# Substitutions in a helical minibinder against a WXG100 protein

A tryptophan stood out midway along the helical face of the target, a WXG100 family type VII secretion target from Nocardioides. Both helices of an 87-residue minibinder met around its ring. Nothing was tested at the bench, so all structures and binding outcomes here are predictions.

Target: MTLQAELAALDRASQQIGQIRAGLVDEHTTLKTQVDDLLDARWSGEAAEQFRTAWTQWCQGMSDVLSGLGLESAAIAATRAELAGTDRDRADAAQALHQRLTDRLG

Starting binder: MSKSEKAKKELKLAKELIEALKKGEKGMKELDKLIKELDAVIKGEDSGMTAEERAKKREELIKKLEEAMEKQEALFREIMEIMKALA

This is the structural model for those sequences.
Amino acid sequence: MTLQAELAALDRASQQIGQIRAGLVDEHTTLKTQVDDLLDARWSGEAAEQFRTAWTQWCQGMSDVLSGLGLESAAIAATRAELAGTDRDRADAAQALHQRLTDRLG
Amino acid sequence: MSKSEKAKKELKLAKELIEALKKGEKGMKELDKLIKELDAVIKGEDSGMTAEERAKKREELIKKLEEAMEKQEALFREIMEIMKALA
Repeated sequence: MTLQAELAALDRASQQIGQIRAGLVDEHTTLKTQVDDLLDARWSGEAAEQFRTAWTQWCQGMSDVLSGLGLESAAIAATRAELAGTDRDRADAAQALHQRLTDRLG
Repeated sequence: MSKSEKAKKELKLAKELIEALKKGEKGMKELDKLIKELDAVIKGEDSGMTAEERAKKREELIKKLEEAMEKQEALFREIMEIMKALA
């Protein structure tokens, strides 16, 4: 796989992570609304309180994952841009050297 | 490490993250199904059950939900480890 192919794959991976995150945000919001309504209005007692504890822990974990995914999607995009830019800088340096040699030889 | 080797390493981790996230999506659908079943039992919408049968079904669903959430929390830890490796 060439560097250009790898950079394209990184771009696609970043986009896919973003799409999955957006879907998970939507699903989490829907589930949280439904469960919170259930726990706040229709279900009470010791079993409900034990489930509420587990649910709260699960929601925090999901929230942490969703926050991390936003950062990692941006980090992958930044890595892709850096590798593309560094490759370009090397090409620019080679062109500049070539121009200097051409000028000297005449 | 060459640019190509660095890109390959990053891509491998990104693909592992995507696969773990797809498992997360599947787990969310399972939770949605179980929550809807629990909601229906709590509302008493299954007219074919006695109160005792409904209570037993409720307990079964709660256990399944807690097990599903525990599996997802293990997956969250895996996802967090992959994200740490990408950082």

Each variant was built on, and compared with, the template, meaning the best design so far.

## L to Y at position 31, M to N at position 80

Binder L31 had rested on that tryptophan, target W58, and binder M80 on target V65. The variant scored far below the template. The tyrosine moved to target L31 and W55, while the asparagine hardly reached V65. Either weakened hydrophobic contact could have been responsible.

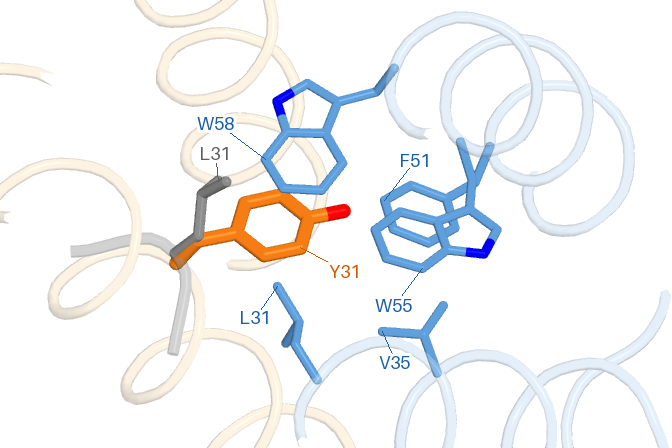
L to Y at position 31 near target L31, W55 and W58, with the old side chain gray, the new one orange and target residues blue. Throughout, dashed lines are the polar contacts of just the one model drawn; some don't hold up in repeat predictions, and the text doesn't count them.

## K to I at position 3

Binder K3, in the first helix, had leaned on target L3 and L83. The variant scored level with the template. Isoleucine kept both and added T86, suggesting that either side chain supplied enough hydrocarbon.

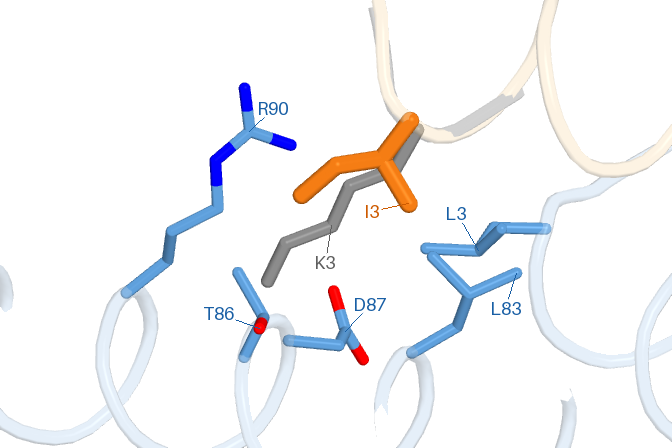
K to I at position 3, near target L3, L83 and T86.

## F to Y at position 76

Binder F76, in the second helix, had nestled among target W58, G61, M62 and V65. This substitution underperformed badly in silico. The tyrosine hydrogen-bonded to target H28, left G61 and V65, and the binder shifted. The hydrophobic pocket probably could not accommodate a hydroxyl.

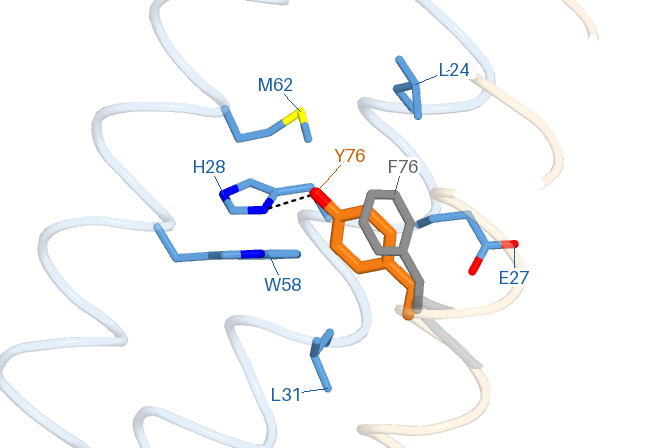
F to Y at position 76, near target H28, W58 and M62, with the old binder overlaid on the new pose.

## D to I at position 32

Binder D32 had lain against target L31. The variant outperformed the template in silico and replaced it. Isoleucine touched both L31 and E27 of the target, plausibly covering the leucine better while removing a negative charge near the glutamate.

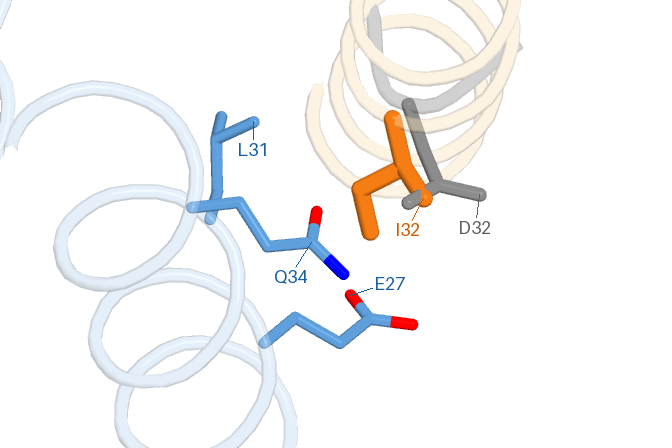
D to I at position 32, near target E27 and L31.

## K to I at position 3, E to Q at position 25

Binder K3 had contacted target L3 and L83, and binder E25 target I20 and L24. Scoring above the template, this pair was carried forward. The isoleucine added target T86 and R90; the glutamine kept the same neighbors. Losing a charge beside hydrophobic residues may have helped, since the isoleucine alone had been neutral earlier, but glutamine was never tested separately.

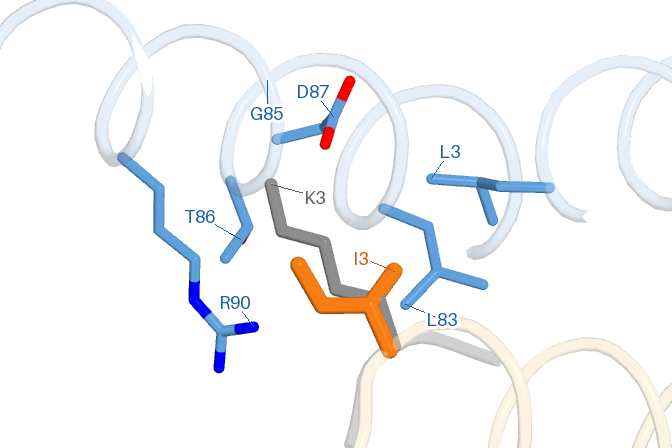
K to I at position 3, near target L3, L83, T86 and R90.

## L to K at position 11, D to P at position 39

Binder L11 had covered target A9 and L10, while binder D39 formed a salt bridge with target R42. The variant scored below the template. The binder docked differently, leaving the lysine without a stable partner and the proline by target E72. Lost packing, the lost bridge or a proline-distorted helix could each have contributed.

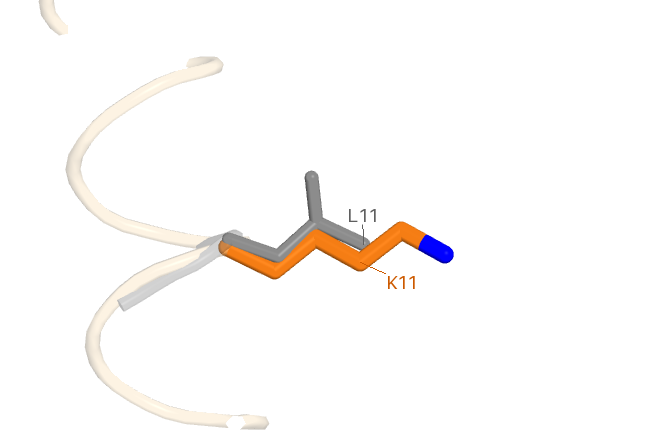
L to K at position 11, with the old binder overlaid on the new pose and no target residue close enough to draw.

## M to R at position 28, L to F at position 38

Binder M28 had spanned target E27, H28, L31, W58 and M62; binder L38 had met target L38 and W43. Together the substitutions scored about even with the template. Phenylalanine kept the leucine's partners. Arginine left W58, touched target L24 and formed a salt bridge with E27, perhaps offsetting the lost packing, although binder K29 lost its own bridge there.

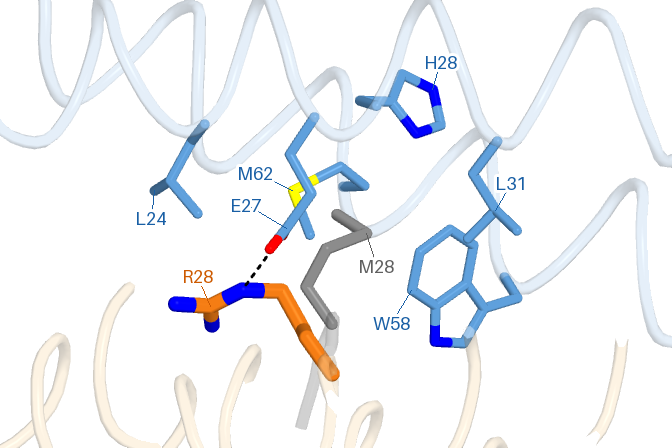
M to R at position 28, near target L24, E27 and W58.

## E to L at position 73

Binder E73 had hydrogen-bonded to target Q57 and the W58 backbone. The substitution underperformed in silico. Leucine only grazed those residues, and its inability to hydrogen-bond was the likely cost.

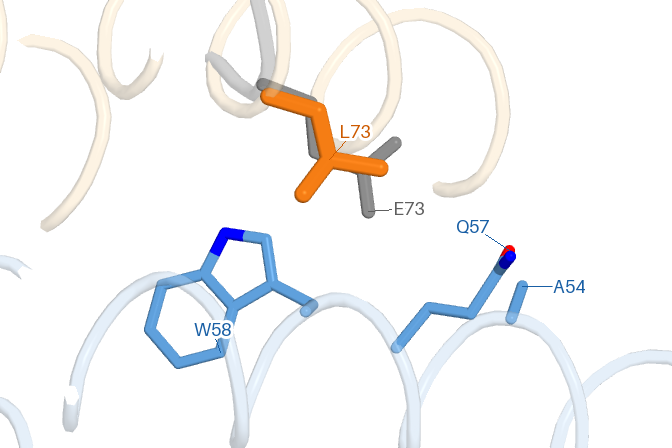
E to L at position 73, near target Q57 and W58.

## E to R at position 10

Binder E10 had rested on target L10 and T79. Reversing its charge scored much like the template. Arginine gave up L10 but hydrogen-bonded to T79, apparently an even exchange.

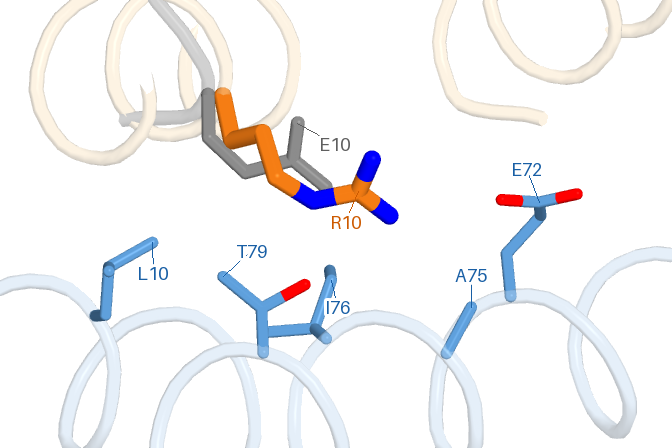
E to R at position 10, near target L10 and T79.

## D to W at position 39, M to L at position 80

Binder D39 had paired with target R42, and binder M80 had touched target V65. The result scored below the template. Tryptophan lay against target D37, L38 and R42 and hydrogen-bonded to the Q34 backbone; leucine contacted D64 and V65. The missing salt bridge was a plausible cause, though neither substitution was isolated.

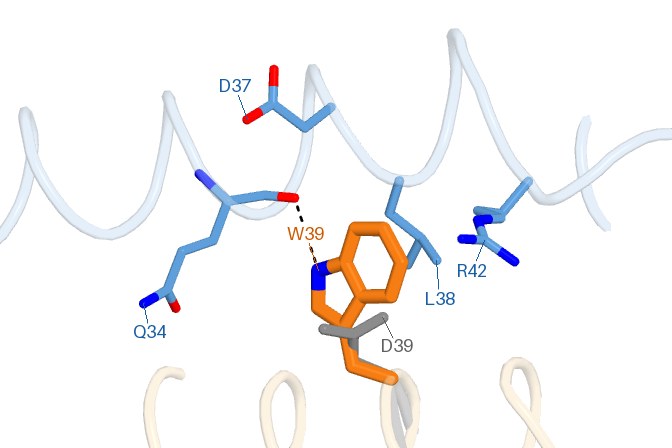
D to W at position 39, near target Q34, D37, L38 and R42.

## D to K at position 39

Here only binder D39, the partner of target R42, changed. The variant underperformed the template in silico. Lysine formed a salt bridge with target D37 and a hydrogen bond with Q34, but binder I42 and K43 lost contact with R42. Holding that arginine seemed to matter more than gaining another ion pair.

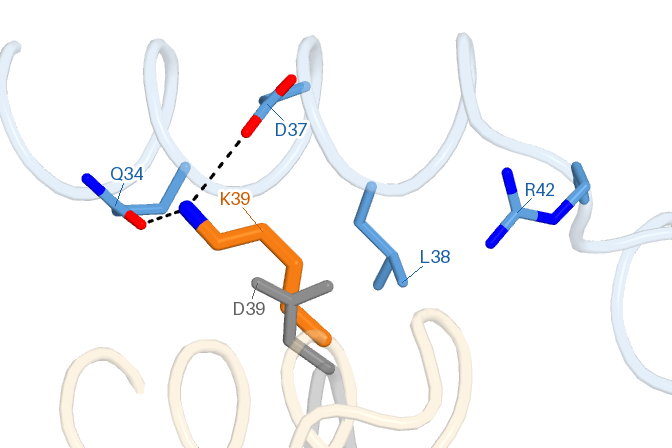
D to K at position 39, near target Q34, D37 and R42.

## L to W at position 17, D to Y at position 39

Binder L17 had sat between target I17 and L69, and binder D39 had bridged to target R42. This combination scored far below the template. Tryptophan abandoned I17 for target G68, L69 and E72, while tyrosine lay on D37 and L38. An oversized ring may have compounded the loss of the bridge.

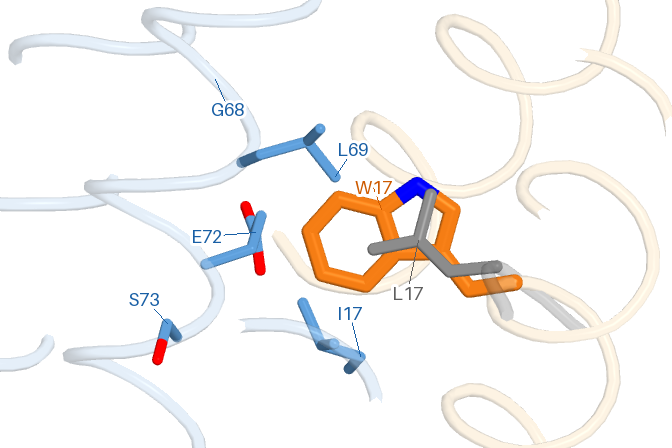
L to W at position 17, near target I17, G68, L69 and E72.

## M to Y at position 28

Binder M28 had reached from target E27 across to W58 and M62. In silico, the variant roughly matched the template. Tyrosine retained W58 and hydrogen-bonded to target H28, but binder Q72 and E73 lost hydrogen bonds to W58 and Q57, respectively. Gains and losses may have cancelled.

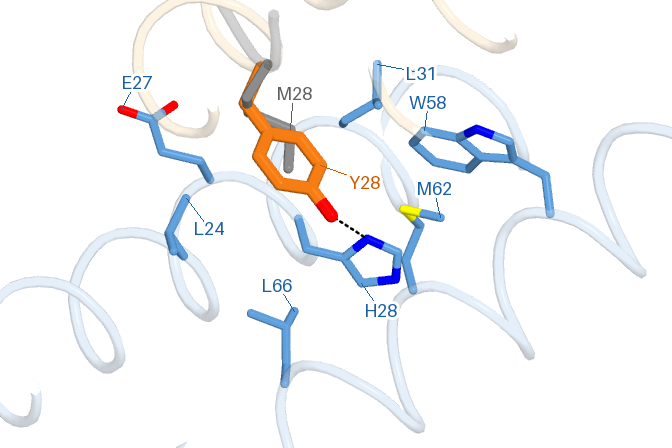
M to Y at position 28, near target H28, L31 and W58.

## E to R at position 10, I to M at position 18

Binder E10 had touched target L10 and T79, and binder I18 target A13, Q16 and I17. The pair scored below the template. Arginine kept only T79, and methionine retained the isoleucine's partners. Arginine alone had been neutral, implicating methionine or the combination, although the contacts offered no clear explanation.

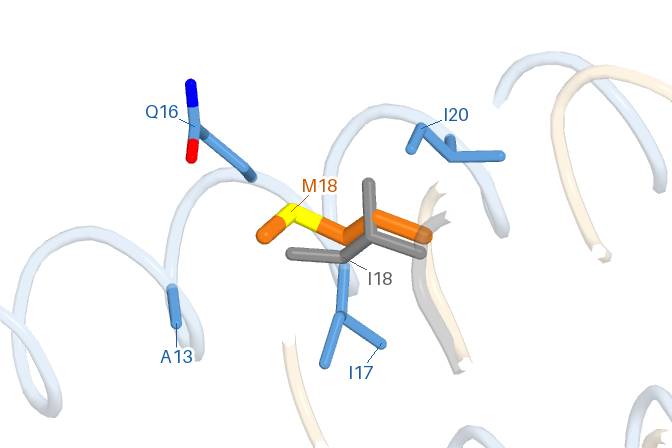
I to M at position 18, near target A13, Q16 and I17.

## S to W at position 4

Binder S4 had hydrogen-bonded to target E6. The variant scored on a par with the template. Tryptophan spread over target L3, E6 and L83 while binder I3 lost L3 and R90, so packing was probably just redistributed.

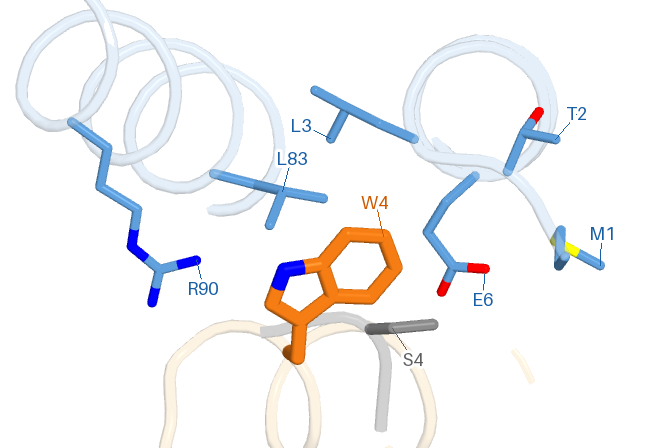
S to W at position 4, near target L3, E6 and L83.

## Q to Y at position 25, M to T at position 28

Binder Q25 had contacted target I20 and L24, and binder M28 the patch around target W58. The variant scored neither clearly above nor below the template. Tyrosine lay along target G23, L24 and E27, possibly compensating for the smaller threonine, which kept only E27 and W58.

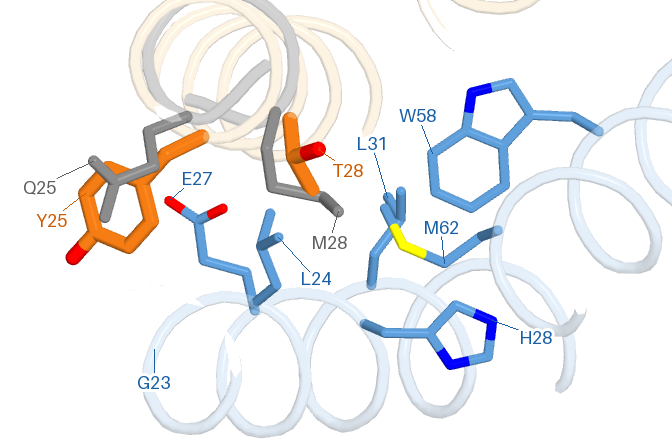
Q to Y at position 25 and M to T at position 28, near target L24, E27 and W58.

## L to Y at position 65, F to K at position 76

Binder L65 had rested on target F51, and binder F76 in the pocket beside target W58. These substitutions underperformed in silico. Tyrosine kept F51, but lysine reached only target G61 and V65. A charge in that hydrophobic pocket was a likely liability, though the tyrosine may also have contributed.

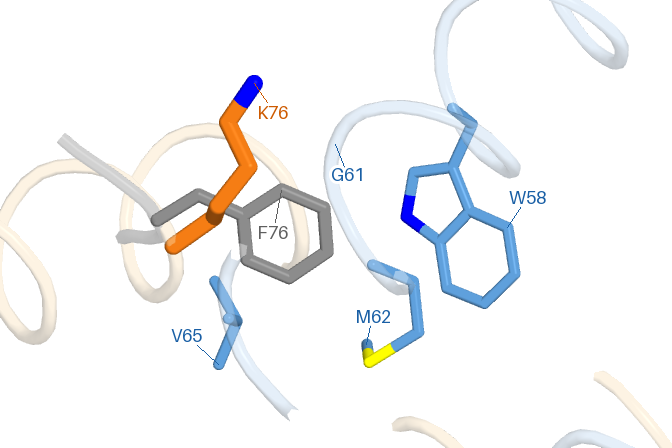
F to K at position 76, near target W58, G61, M62 and V65.

## S to E at position 4

Binder S4 had been hydrogen-bonded to target E6. The variant scored about the same as the template. Glutamate formed a salt bridge with target R90 instead, seemingly an equal trade at this end of the helix.

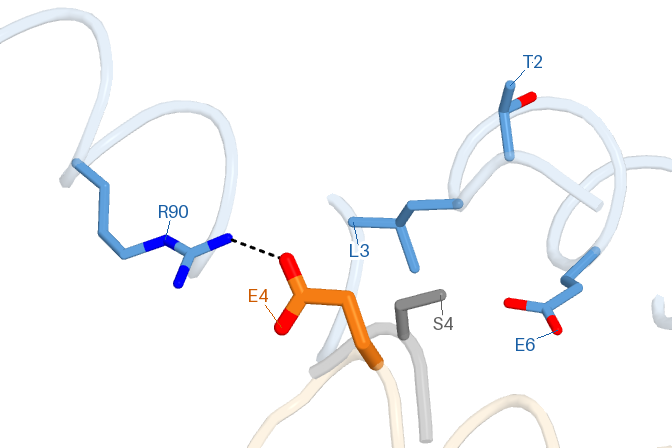
S to E at position 4, near target E6 and R90.

## The resulting design

The best design carried K to I at position 3, E to Q at position 25 and D to I at position 32. It scored far above the starting binder, with a confidently predicted interface.

Final binder: MSISEKAKKELKLAKELIEALKKGQKGMKELIKLIKELDAVIKGEDSGMTAEERAKKREELIKKLEEAMEKQEALFREIMEIMKALA

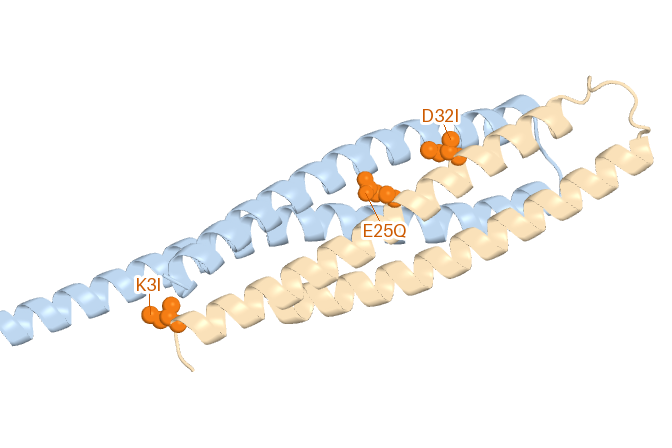
The final complex, with the target pale blue, the binder pale orange and the substituted side chains as orange spheres.

## What the target wanted

The predictions favored a hydrophobic core around target W58, with phenylalanine at binder position 76 and isoleucine nearby at 32. Aliphatic side chains at binder positions 11, 17, 18, 31 and 80 carried further packing, although these were changed only in paired substitutions. Two polar anchors were preferred: binder E73 for target Q57 and W58, and binder D39 for target R42.

Binder positions 4, 10 and 28 tolerated varied chemistry, and isoleucine at 3 with glutamine at 25 helped as a pair. The predictions argued against replacing either polar anchor, against a hydroxyl at 76 and, less certainly, against a charge there or larger rings at 17 and 31.